Q: The target is an anti-sigma factor antagonist from Actinomycetota: MEGPQRRHGDSGDSVGELAEGRAAEIVIDTGIEPTGAPLITVSGELDSSNVASLEAAIASITAERPERLVFDLSGLRFMDSAGISALIGATGKVRDVRLREPSQAVRRVIELTGLTGVLPIGP

The starting binder is a nanobody: EVQLQASGGGFVQPGGSLRLSCAASGYTFSSNVIGWFRQAPGKEREFVSAINIGRFPRTYYADSVKGRFTISRDNSKNTVYLQMNSLRAEDTATYYCAPLGYYVSLVMSGSDDYWGQGTQVTVSS

A: Every structure and outcome here is a prediction, untested by experiment.

Q: With each chain numbered sequentially, what do the binder mutations N32→K, G54→L and V104→I do? N32 in CDR1 grazes target G89 and G92, G54 in CDR2 grazes G92, and V104 in CDR3 rests against I84.

A: This candidate is a much poorer predicted binder than the start and is dropped. K32 has no lasting contact, L54 meets target G92 and K93, and I104 reaches S81, I84 and L115. The added contacts don't explain the loss.

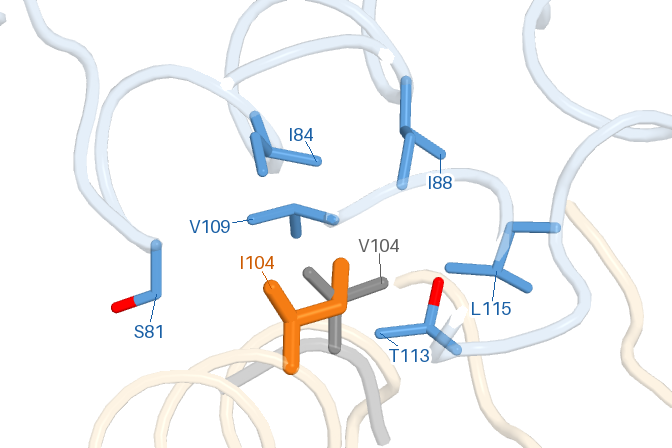
V104→I near target S81, I84 and L115, with the old side chain gray, the new one orange and target residues blue. Dashes in these pictures mark polar contacts in a single prediction; the text follows the consensus of the predictions, so the two can differ.

Q: What about S31→D, F56→M and V104→G? S31 has no stable contact, F56 in CDR2 lies along target K93, V94 and R95, and V104 touches I84.

A: The predicted loss is large, so the start remains the running best. No reliable binding arrangement emerges. Losing the aromatic ring or the valine side chain could each remove useful packing.

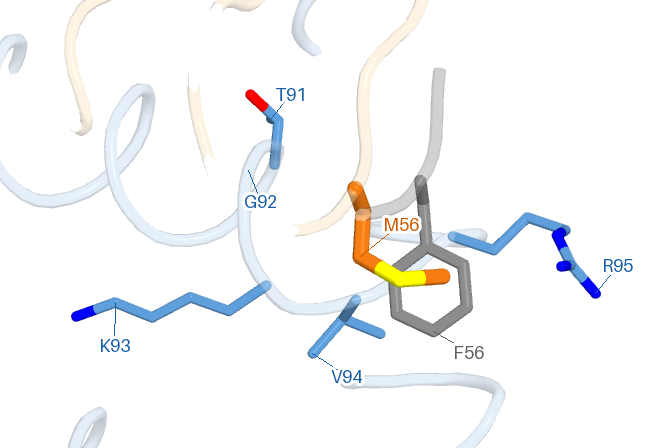
F56→M beside target K93, V94 and R95.

Q: Y103 in CDR3 leans on target T113 and hydrogen-bonds to its backbone. How does Y103→M fare?

A: It ranks worse and is set aside. M103 makes no persistent contact. Methionine has neither ring nor hydroxyl, which probably costs both the packing and the hydrogen bond.

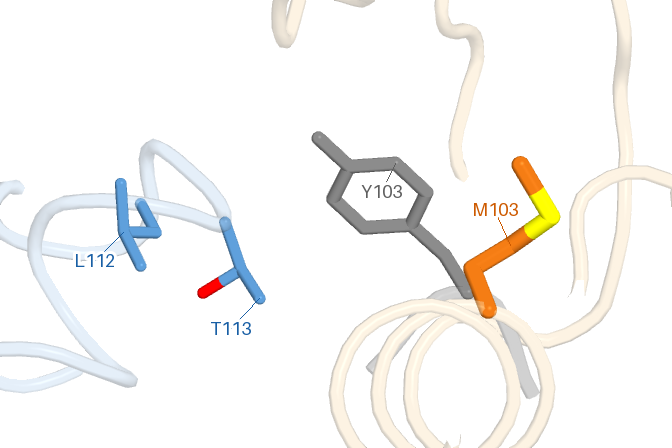
Y103→M near target L112 and T113.

Q: And S105→K with V107→Y, both in CDR3? S105 brushes target S81, and V107 sits against T113.

A: The modelled interface improves, making this the running best. K105 settles against target S81, while Y107 keeps the T113 contact. The larger side chains may cover these helical residues more fully, though neither is tested alone.

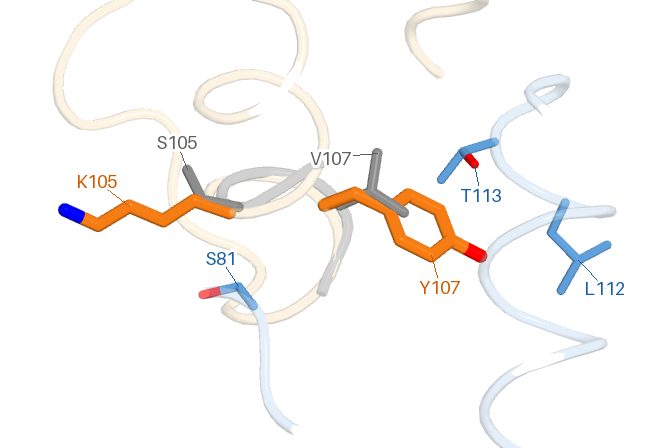
V107→Y and S105→K with target S81, L112 and T113.

Q: R58 in CDR2 hydrogen-bonds to the backbone of target R95. What does R58→N do?

A: Predicted binding is essentially unchanged, and R58 stays. Asparagine makes a hydrogen bond to the same backbone, suggesting that a polar group suffices without arginine's length or charge.

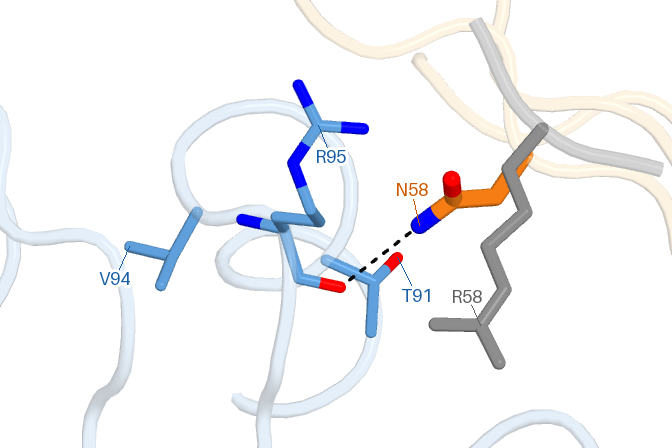
R58→N beside target V94 and R95.

Q: How about N52→F, R55→L and Y103→L? N52 in CDR2 hydrogen-bonds to target T91's backbone. R55 bonds to the backbones of T62, G92 and K93 and lies against R65, despite their like charges. Y103 holds T113.

A: The modelled interface deteriorates sharply, and none is kept. F52 contacts target T91, G92 and V118, and binder F47 picks up G114. But L55 only skims R65 and G92, and L103 lets go of T113. The lost hydrogen bonds plausibly outweigh the new packing and any relief of repulsion.

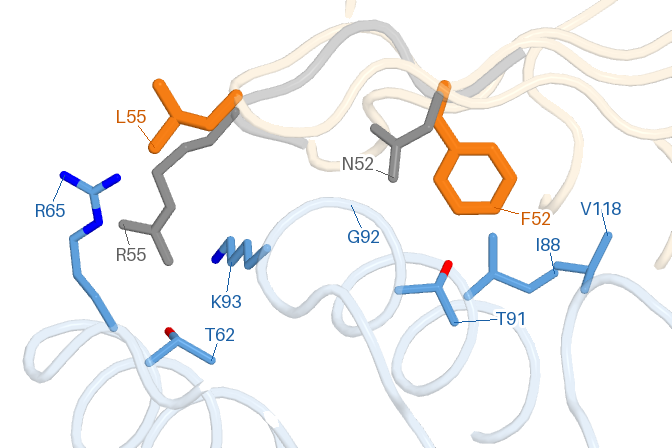
R55→L and N52→F near target R65, T91, G92 and K93.

Q: What follows from N52→A, R58→N and S111→D? N52 and R58 bond to the backbones of target T91 and R95 respectively, while S111 in CDR3 has no regular partner.

A: This is a better predicted binder and becomes the running best. N58 bonds to the backbones of target V94 and R95, A52 lightly touches T91 and G92, and D111 stays off the interface. Binder R55 loses its bond to target K93. A smaller residue 52 may let CDR2 settle differently, but R58→N alone was neutral and the source of the gain is unresolved.

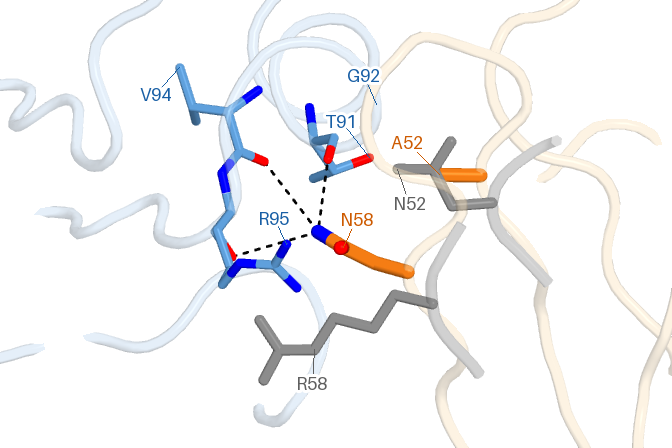
R58→N and N52→A with target T91, G92, V94 and R95.

Q: Does K105→S with M108→L matter? Here K105 only grazes target S81, while M108 in CDR3 nestles against D80, S81, I84 and V109.

A: The candidate ranks about level and is not adopted. S105 still grazes target S81, and L108 keeps S81 and V109 but loses D80 and I84. Another hydrophobic residue seems tolerable at 108, and lysine at 105 looks dispensable.

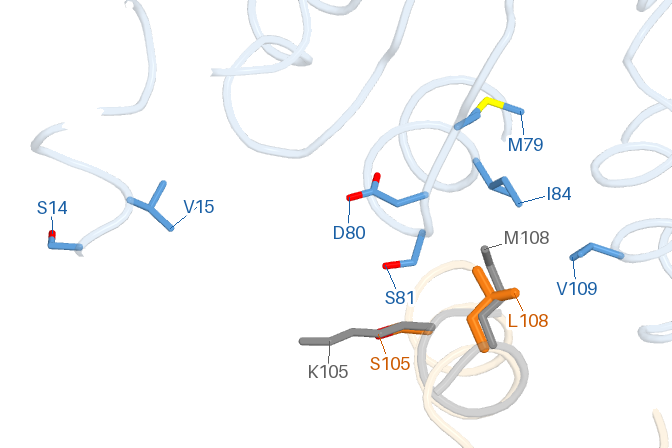
M108→L and K105→S near target D80, S81, I84 and V109.

Q: P57 in CDR2 makes no sustained contact with the target. What about P57→V?

A: It is predicted to boost binding and joins the running best. V57 makes no sustained contact either, so contacts offer no explanation. Removing proline's constraint might help the neighboring F56 and N58 sit comfortably.

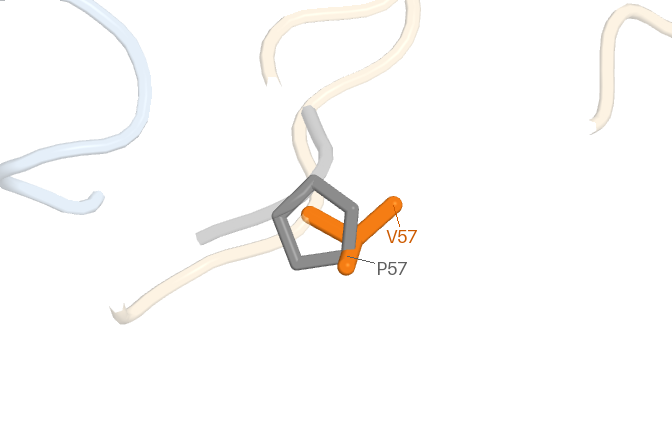
P57→V, with no target residue close enough to draw.

Q: What does M108→R do, given methionine's contacts with target D80, S81, I84 and V109?

A: It brings a large predicted loss, so M108 stays. Arginine only brushes target S81 and forms no salt bridge with D80. Its charged tip probably suits the nonpolar I84 and V109 poorly, whereas leucine was tolerated.

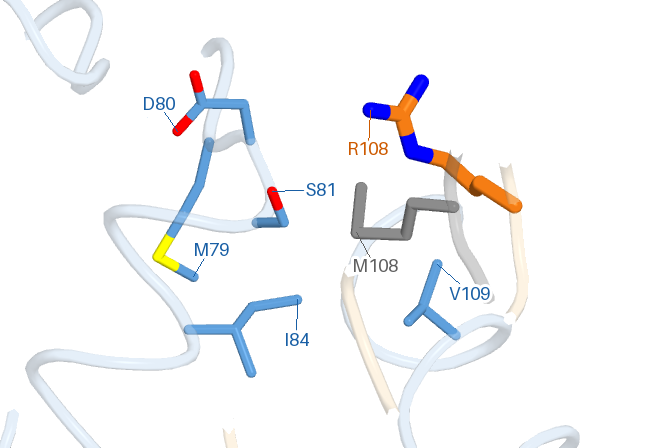
M108→R near target D80, S81, I84 and V109.

Q: G101 in CDR3 hydrogen-bonds through its backbone to target S85. And G101→S?

A: The modelled interface holds steady, and glycine is retained. Serine rests against target S85 in place of that hydrogen bond, apparently an even trade.

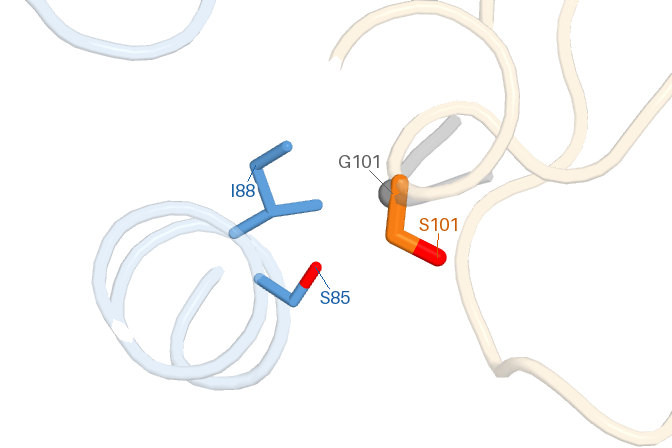
G101→S beside target S85 and I88.

Q: How do F56→P and L100→F fare? F56 covers target K93, V94 and R95 and shares a backbone hydrogen bond with G92. L100 in CDR3 sits among target I88, L115 and V118.

A: The candidate ranks far worse and is discarded. The complex cannot be modelled with confidence. Proline lacks both the aromatic ring and a backbone NH, while phenylalanine may crowd the leucine's site. Either could be responsible.

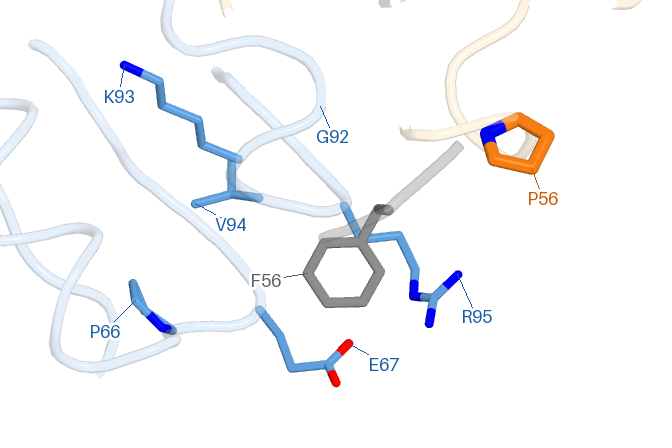
F56→P near target G92, K93, V94 and R95, with the variant overlaid on the earlier design's pose.

Q: What about N32→D with L100→D? N32 skims target G89, and L100 contacts I88, L115 and V118.

A: The pair is predicted to diminish binding greatly and is not carried forward. The nanobody finds no dependable placement. Burying a charge among those hydrophobic residues is a likely cause, although D32 may contribute.

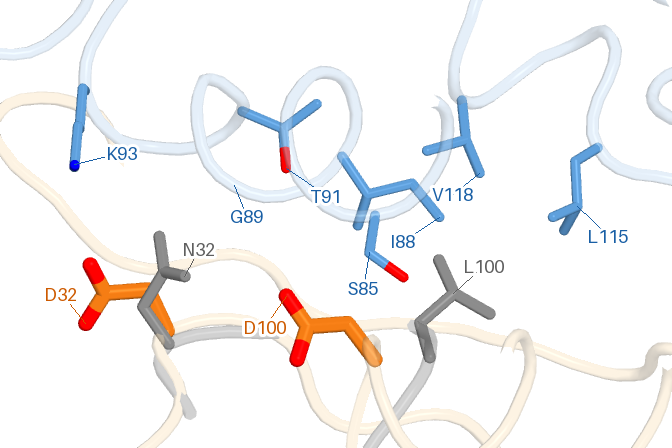
L100→D and N32→D near target I88, G89, L115 and V118, with the variant overlaid on the earlier design's pose.

Q: And V33→A, G101→H and V104→N? V33 in CDR1 touches target I88, G101 bonds to S85, and V104 touches I84.

A: This is a far poorer predicted binder, leaving the running best in place. How it would dock is uncertain. Alanine offers less hydrophobic surface, asparagine is polar, and histidine adds bulk, so each could disturb the fit against this target helix.

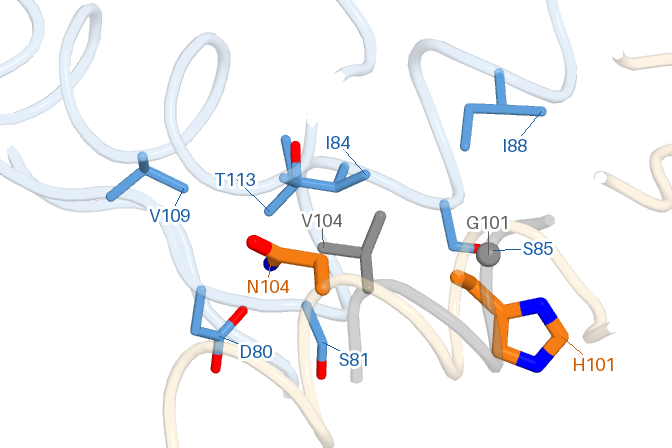
V104→N and G101→H near target I84, S85 and I88.

Q: What comes of G54→A with Y103→I? G54 grazes target G92, and Y103 both touches and hydrogen-bonds to T113.

A: The predicted loss is steep, and both are dropped. A54 contacts target G92 and binder F47 gains G114 and V118, but I103 disengages. Like methionine and leucine, isoleucine fails to hold T113, pointing to a need for tyrosine's ring or hydroxyl. A54 may add to the cost.

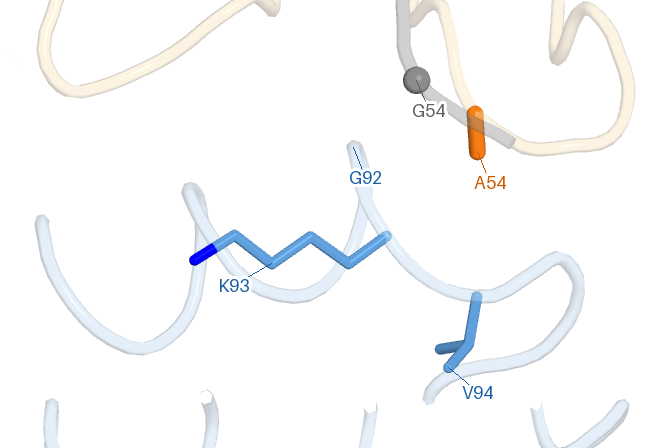
G54→A beside target G92, K93 and V94.

Q: Y107 now lies against target L112 and T113. What does Y107→F do?

A: It ranks about the same, so Y107 remains. Phenylalanine keeps both contacts and also reaches target V109. The ring seems to matter here more than the hydroxyl.

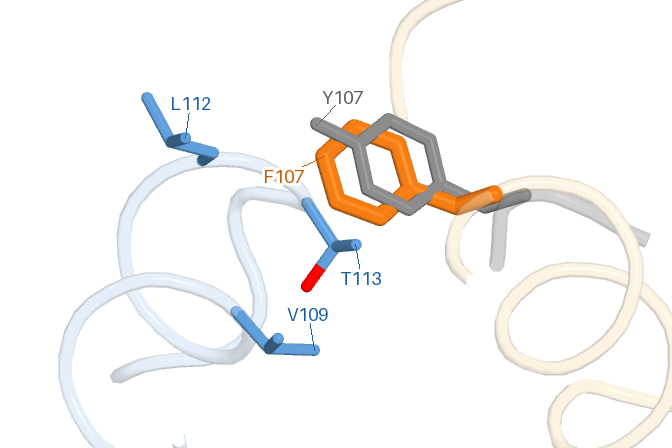
Y107→F with target V109, L112 and T113.

Q: Which design is best overall?

A: The one carrying N52→A, P57→V, R58→N, S105→K, V107→Y and S111→D. It is a far better predicted binder than the start, with a confidently modelled interface.

Its sequence is: EVQLQASGGGFVQPGGSLRLSCAASGYTFSSNVIGWFRQAPGKEREFVSAIAIGRFVNTYYADSVKGRFTISRDNSKNTVYLQMNSLRAEDTATYYCAPLGYYVKLYMSGDDDYWGQGTQVTVSS

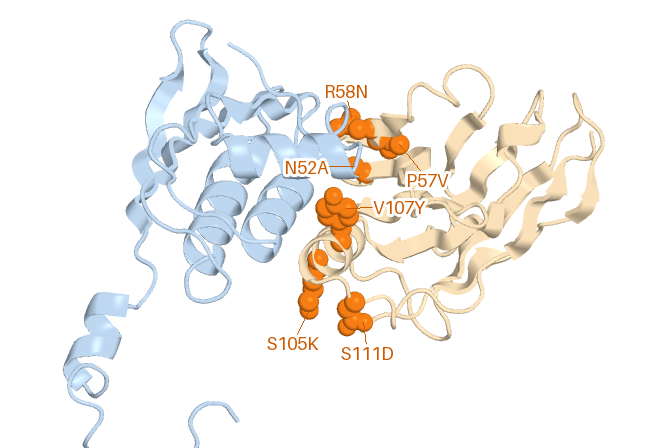
The whole final complex, with the target pale blue, the binder pale orange and side chains differing from the start as orange spheres.

Q: What does this target want from a binder?

A: The predictions favor hydrophobic cover for its helices and adjoining loop. Binder V33, L100 and V104 meet target I88 and I84, while L100 and the framework residues F47 and Y60 cover L115 and V118. Position 108 suits methionine or apparently leucine, 107 an aromatic ring, and 101 a small residue. Tyrosine is favored at 103, where it bonds to target T113's backbone.

Along the target loop from G92 to R95, they favor backbone hydrogen bonds from binder R55, F56 and a polar residue at 58, with F56's ring lying alongside. Alanine at 52 fits, and valine is preferred to proline at 57.

They most clearly disfavor arginine at 108 and aliphatic replacements for Y103. Changes at 54, 55, 56, 100 and 104 also look risky, though that evidence comes only from combined mutations.